Biochemist: The target is a putative bacterial two-component transcriptional regulator: MGGVVFDTRHGRATVDGVPVDLTSQEVAVLSYLIHNTGRLISRTELSEHIYEYDGDRDSNTIAVFINRLRKKLGPDLIQTVRGRGYMIDAA

The starting nanobody, numbered sequentially along its chain, is: QVQLVESGGGLVQAGGSLRLSCAASGSTSGIKFSGWYRQAPGKQRELVAAIIGNRLTYYADSVKGRFTLSRDNAKNTVYLQMNSLKPEDTAVYYCNVKSSGEYWGQGTQVTVSS

Co-folded model of the target and the binder:
Amino acid sequence: MGGVVFDTRHGRATVDGVPVDLTSQEVAVLSYLIHNTGRLISRTELSEHIYEYDGDRDSNTIAVFINRLRKKLGPDLIQTVRGRGYMIDAA
Amino acid sequence: QVQLVESGGGLVQAGGSLRLSCAASGSTSGIKFSGWYRQAPGKQRELVAAIIGNRLTYYADSVKGRFTLSRDNAKNTVYLQMNSLKPEDTAVYYCNVKSSGEYWGQGTQVTVSS
Repeated sequence: MGGVVFDTRHGRATVDGVPVDLTSQEVAVLSYLIHNTGRLISRTELSEHIYEYDGDRDSNTIAVFINRLRKKLGPDLIQTVRGRGYMIDAA
Repeated sequence: QVQLVESGGGLVQAGGSLRLSCAASGSTSGIKFSGWYRQAPGKQRELVAAIIGNRLTYYADSVKGRFTLSRDNAKNTVYLQMNSLKPEDTAVYYCNVKSSGEYWGQGTQVTVSS
């Protein structure tokens, strides 16, 4: 998968020049991981970061948001460290 | 292990352009994140633009369409081309790279007058 361009305020990304829509929750997760590139972020920490949405957290688990981002942006962007959390790898 | 040298800041009128440069030297082979933050007086430092690996380019909404980030791998240099500058872009701009460690430039002042 080629280049991804992400704009946090409007929830827009492009993948190889093609626009891809992101939900506000997907934007929040992706933005947090980008701002913490190279750091392993737990599910708890991610959940606390997006807590302000006050939305239905039971139906929109962190793993669901990660899977949606992978389908939209490519499977290799976000890494899962089993039992630990998620990160965008800078190392 | 990584040294960063920033250049290209200065005073410019609104609507003008500047190009910031961040040259990396030392142990540069492991750099996976190269980006620019900015901080205006009394405000929190914000990420403006970044190249993450060779796959992802990020822009803050406030600068999209006006700023372009690019990399010259032969020179280990990242450029921020800033066009259509606004007084709101006035800040100290910091280069940041991440590898096995995190490194920051000294900061370069960008001042946009109206």

Structural biologist: However plausible, all the structures and binding effects here are computed, not measured.

Biochemist: The opening round changes the nanobody's Phe33, in CDR1 against target Thr37, and Tyr59, in CDR2, which touches target Val5 and pairs backbones with Phe6. Might the Phe33Asn, Tyr59Asp variant be expected to bind more poorly?

Structural biologist: Yes, far poorer binding is expected, with no reliable pose. Two small polar groups probably cannot replace aromatic packing. Our template, the best design so far, remains the starting one.

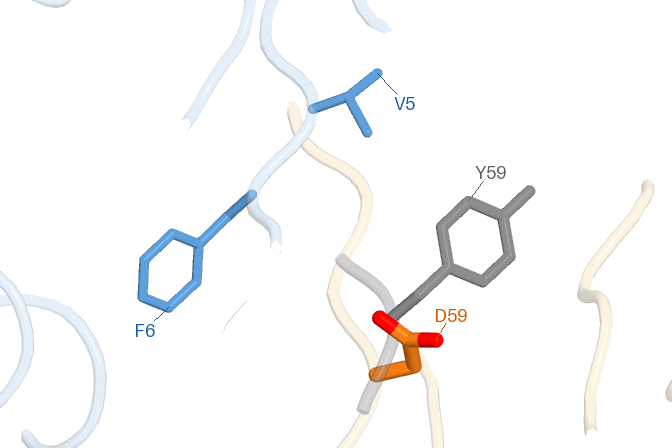
Tyr59Asp beside target Val5 and Phe6, with the old side chain gray, the new one orange and target residues blue. In every panel, a dashed line is a polar contact in that particular model; the text follows the consensus of the predictions, so the two can differ.

Biochemist: CDR2's Arg55 pairs backbones with target Val4 and forms a salt bridge to Asp76. True or false: Arg55Asn with Tyr59Arg weakens binding.

Structural biologist: True, predicted binding weakens, and the complex is uncertain. Losing the salt bridge or the ring against Val5 could each matter. We keep the template.

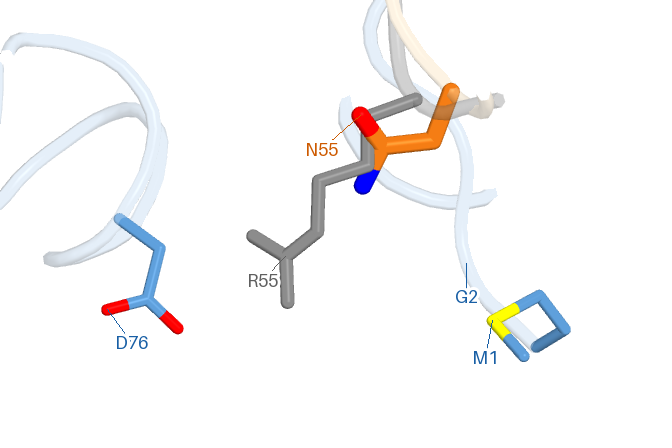
Arg55Asn with target Met1, Gly2 and Asp76.

Biochemist: Ile52, in CDR2, rests on target Ile34. If we make Ile52Leu, do we lose affinity?

Structural biologist: Yes, predicted affinity falls, and no dependable pose emerges. Both residues are hydrophobic, so branching near the backbone may matter. Ile52 stays.

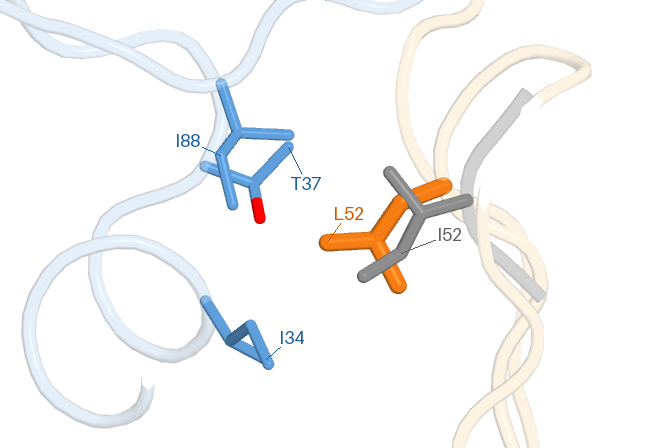
Ile52Leu among target Ile34, Thr37 and Ile88.

Biochemist: Rate Arg55Tyr with Tyr58Phe. Arg55 has its salt bridge, while CDR2's Tyr58 touches target Phe6, Thr8, Ile34 and His35.

Structural biologist: Most likely neutral, by prediction, so the template stands. Tyr55 keeps the Val4 pairing, packs against Leu77 and Ala90, and hydrogen-bonds to Asp89's backbone, perhaps offsetting the lost bridge. Phe58 gives up only His35.

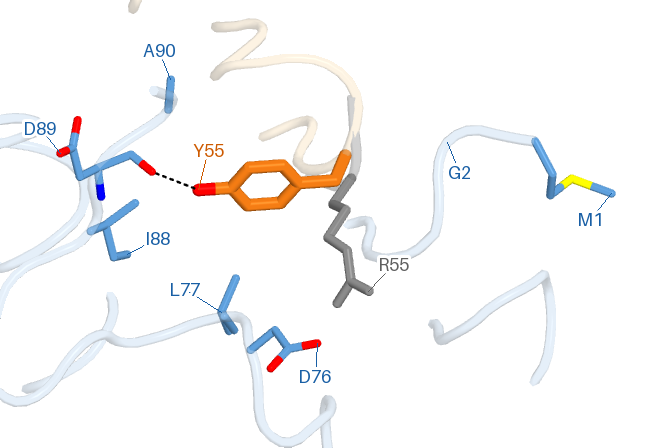
Arg55Tyr near target Asp76, Leu77, Asp89 and Ala90.

Biochemist: Gly53, in CDR2, has no steady target contact. Might Gly53Arg be expected to bind more poorly?

Structural biologist: No, it should bind better, and it becomes the template. Arginine lies against target Leu77 and hydrogen-bonds to the backbones of Asp76, Leu77 and Asp89. Its reach and multiple donors apparently exploit unused surface.

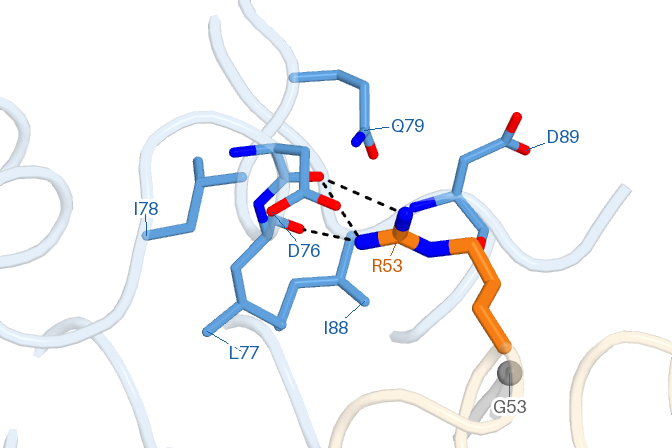
Gly53Arg with target Asp76, Leu77 and Asp89.

Biochemist: Ile52 now touches target Ile34 and Ile88. Arg55 retains Val4 and Asp76, touches Met1 and bonds to Leu73's backbone. True or false: Ile52Leu with Arg55Lys weakens binding.

Structural biologist: True, it is predicted to be much weaker, without a credible pose, so neither is kept. Leucine was already unfavorable alone, and lysine preserves the charge but offers fewer hydrogen bonds.

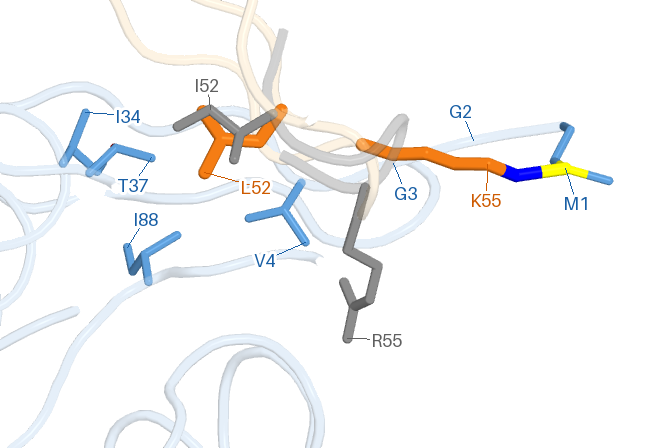
Arg55Lys and Ile52Leu with target Met1, Val4, Ile34 and Ile88.

Biochemist: Arg53 has its backbone bonds, and CDR2's Leu56 nestles among target Val4, Ile34 and Leu77. If we make Arg53His and Leu56Gly, do we lose affinity?

Structural biologist: Yes, computed affinity drops sharply, and placement is uncertain. Histidine probably falls short, while glycine would leave a hydrophobic patch uncovered. The template holds.

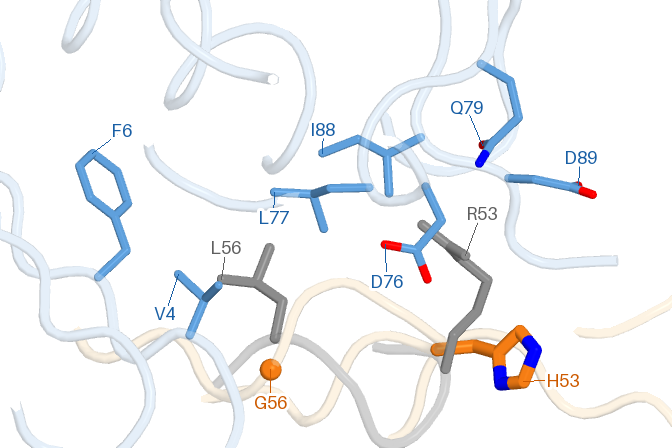
Arg53His and Leu56Gly, laid onto the earlier design's pose, with target Val4, Asp76, Leu77 and Asp89.

Biochemist: Rate Arg55Glu with Ser99Trp. Arg55 bridges to target Asp76, and CDR3's Ser99 only grazes Ala90 and Ala91.

Structural biologist: Very harmful, the predictions suggest, so we drop both. Glu55 retains only the Val4 pairing, and Trp99 adds no real contact. Negative charge near Asp76 is a plausible culprit.

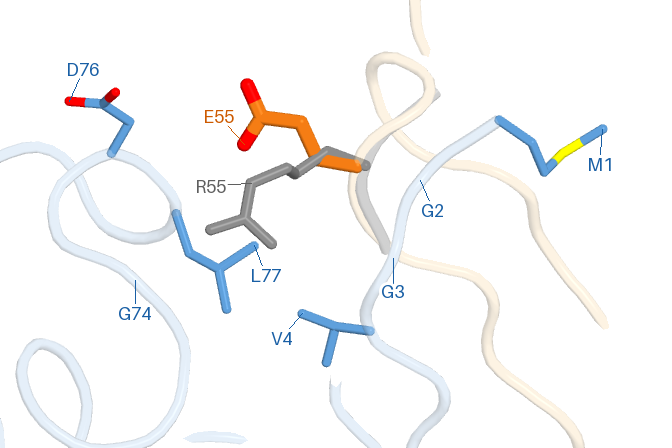
Arg55Glu near target Val4, Asp76 and Leu77.

Biochemist: Phe33 contacts target Thr37, and CDR3's Lys98 contacts Ala90. Might Phe33Asn with Lys98Asn be expected to bind more poorly?

Structural biologist: Yes, much poorer binding is expected, and the pose is unresolved. Both shorter side chains may lose their packing. The template is unchanged.

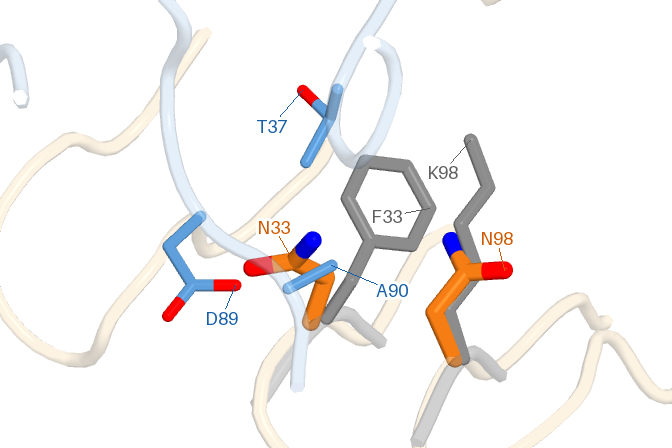
Phe33Asn and Lys98Asn, laid onto the earlier design's pose, with target Thr37, Asp89 and Ala90.

Biochemist: Leu56 covers target Val4, Ile34 and Leu77, while Ser99 skims Ala90 and Ala91. True or false: Leu56Ala with Ser99Arg weakens binding.

Structural biologist: True, modelled binding is far weaker, with no trustworthy pose, so both are discarded. Alanine is probably too small for that patch, although Arg99 may contribute.

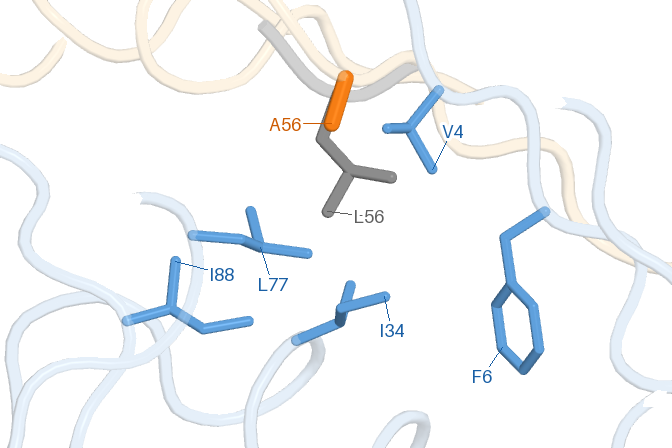
Leu56Ala facing target Val4, Ile34 and Leu77.

Biochemist: If we make Arg55Tyr and Lys98Arg, replacing the residues against target Asp76 and Ala90, do we lose affinity?

Structural biologist: Yes, predicted affinity falls, and the template stays. Tyr55 packs against Val4 and Leu77 and keeps the bonds to the Val4 and Leu73 backbones. Arg98 trades Ala90 for a hydrogen bond to Thr37's backbone. Tyr55 was tolerated earlier, which casts suspicion on Arg98 without isolating it.

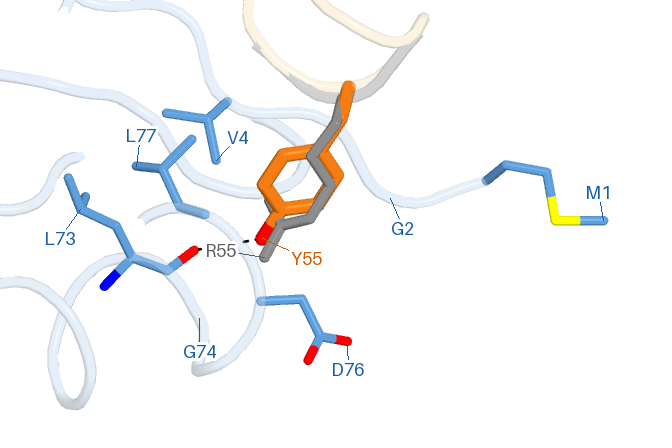
Arg55Tyr with target Val4, Leu73, Asp76 and Leu77.

Biochemist: Rate Leu56Phe with Ser99Thr, again changing the residue among target Val4, Ile34 and Leu77 and the one brushing Ala90 and Ala91.

Structural biologist: Most likely harmful in the prediction, so neither carries forward. Phe56 exchanges Ile34 for Asp76, the nanobody's Arg55 loses target Met1, and Thr99 remains peripheral. The ring may be too bulky.

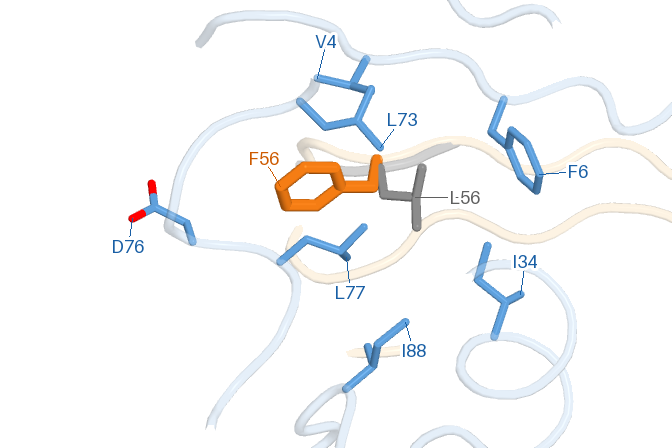
Leu56Phe among target Val4, Ile34, Asp76 and Leu77.

Biochemist: Arg55 still bridges to target Asp76, and Tyr58 touches Phe6, Ile34 and His35. With Arg53 present, might Arg55Tyr with Tyr58Phe be expected to bind more poorly?

Structural biologist: No, it should bind better, and this is our new template. Tyr55 packs against Met1, Val4 and Leu77 and bonds to the Val4 and Leu77 backbones. Phe58 keeps its predecessor's contacts, though the nanobody's Leu56 loses Ile34. Perhaps Arg53, already engaging Asp76, makes the salt bridge easier to trade for packing.

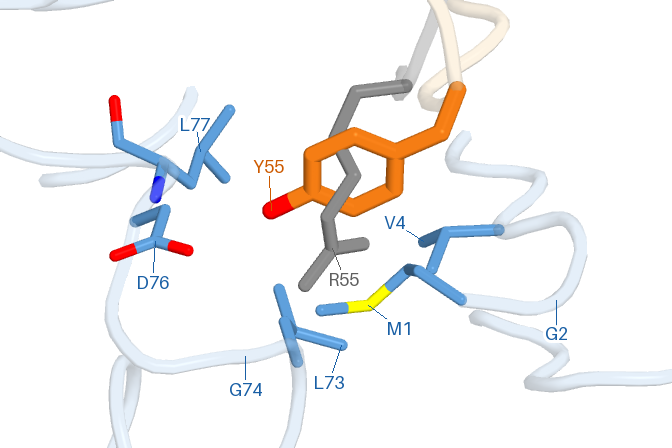
Arg55Tyr with target Met1, Val4, Asp76 and Leu77.

Biochemist: Phe33 still leans on target Thr37. True or false: Phe33Trp weakens binding.

Structural biologist: True, weaker binding is predicted, so Phe33 stays. Tryptophan touches Thr37 too, so the contacts don't explain the decline.

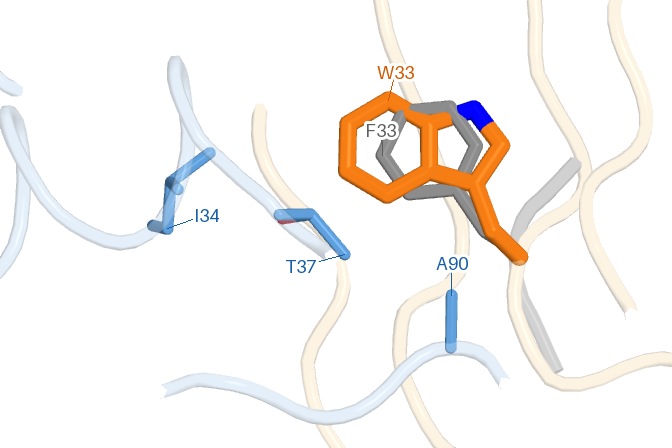
Phe33Trp near target Ile34, Thr37 and Ala90.

Biochemist: Arg53 now bonds to the backbones of target Asp76 and Asp89 and lies against Leu77 and Ile88. If we make Arg53Lys, do we lose affinity?

Structural biologist: No, predicted affinity is about the same, and the template keeps arginine. Lysine retains only the Asp76 bond and Ile88 packing, suggesting that a long, positive side chain largely suffices.

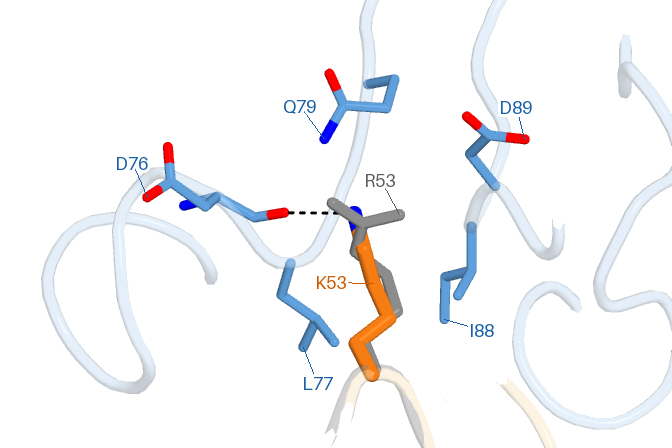
Arg53Lys with target Asp76, Leu77, Ile88 and Asp89.

Biochemist: Rate Arg53Ser with Leu56Ile. Arg53 has those same contacts, and Leu56 touches target Val4 and Leu77.

Structural biologist: Most likely very harmful, as modelled, so we keep neither. Ser53 merely brushes Asp89, and the nanobody's Tyr55 loses its packing against Leu77. Ile56 preserves both contacts, making serine's short reach the likelier cause.

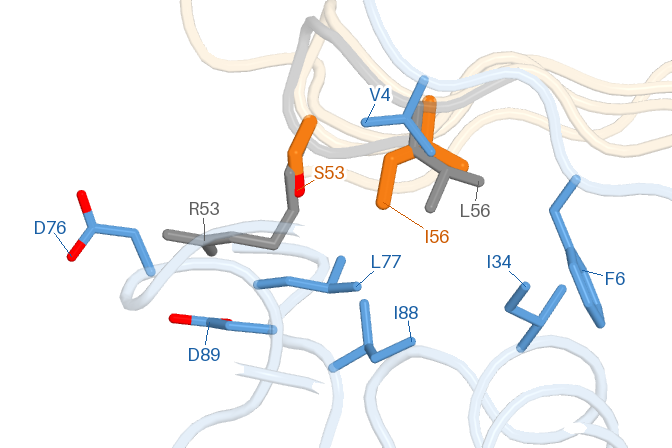
Arg53Ser and Leu56Ile with target Val4, Asp76, Leu77 and Asp89.

Biochemist: Ile52 touches target Ile34, and CDR2's Thr57 pairs backbones with Val4 and Phe6. Might Ile52Val with Thr57Ile be expected to bind more poorly?

Structural biologist: No, it should bind better, and it becomes the template. Val52 packs against Ile88 instead, while Ile57 keeps the pairing and adds contact with Gly2. The nanobody's Tyr55 swaps its Val4 and Leu77 backbone bonds for one to Leu73, and its Lys98 moves from Ala90 to Thr37. Both new residues branch near the backbone, which may suit a strand, but neither can be credited alone.

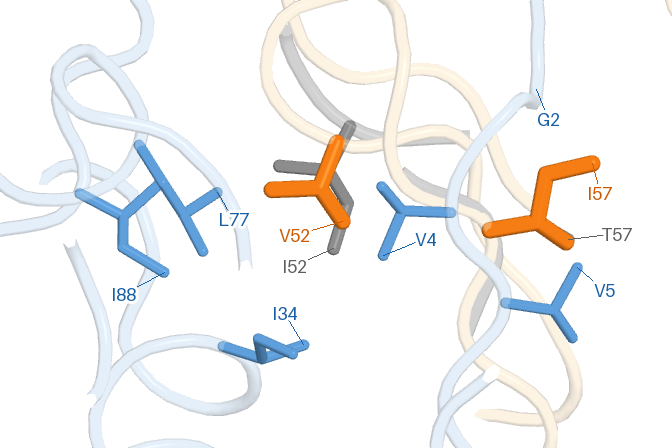
Thr57Ile and Ile52Val with target Gly2, Val4, Ile34 and Ile88.

Biochemist: Phe33 meets target Thr37, while CDR2's Asn54 hardly reaches Met1 and Gly2. True or false: Phe33Leu with Asn54Thr weakens binding.

Structural biologist: True, predicted binding is far weaker, with no convincing pose, and the template stands. Phenylalanine's particular shape may matter, though Thr54 could also disturb the loop.

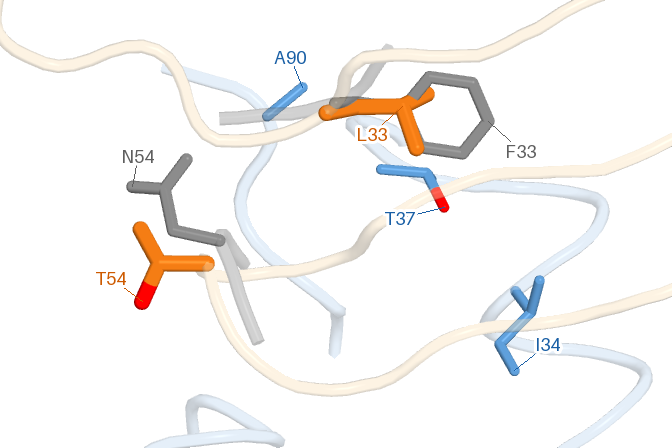
Phe33Leu and Asn54Thr with target Ile34, Thr37 and Ala90.

Biochemist: Which design comes out best overall?

Structural biologist: The one carrying Ile52Val, Gly53Arg, Arg55Tyr, Thr57Ile and Tyr58Phe, predicted to bind far better than the start, with a confidently modelled interface: QVQLVESGGGLVQAGGSLRLSCAASGSTSGIKFSGWYRQAPGKQRELVAAIVRNYLIFYADSVKGRFTLSRDNAKNTVYLQMNSLKPEDTAVYYCNVKSSGEYWGQGTQVTVSS

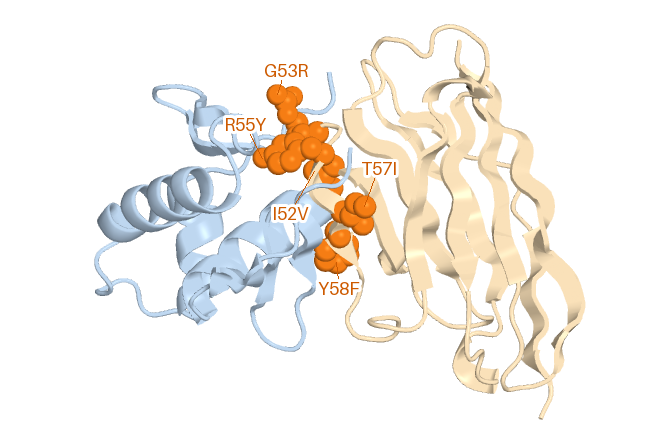
The whole final complex, with the target pale blue, the nanobody pale orange and side chains differing from the start as orange spheres.

Biochemist: What does this target want from a binder?

Structural biologist: The predictions favor a CDR2 strand whose positions 57 and 59 pair backbones with target Val4 and Phe6. Around it, they favor a long, positive side chain at 53 reaching Asp76's backbone, Tyr55 and Leu56 against Val4 and Leu77, and an aromatic ring at 58 against Phe6, Ile34 and His35. Val52 and Ile57 are favored as a pair, and Phe33 is best kept against Thr37.

They disfavor leucine at 52 and tryptophan at 33. With less certainty, because these substitutions came in pairs, they also argue against short residues at 33 or 53, negative charge at 55, shrinking or enlarging Leu56, and replacing Tyr59 with a charged residue.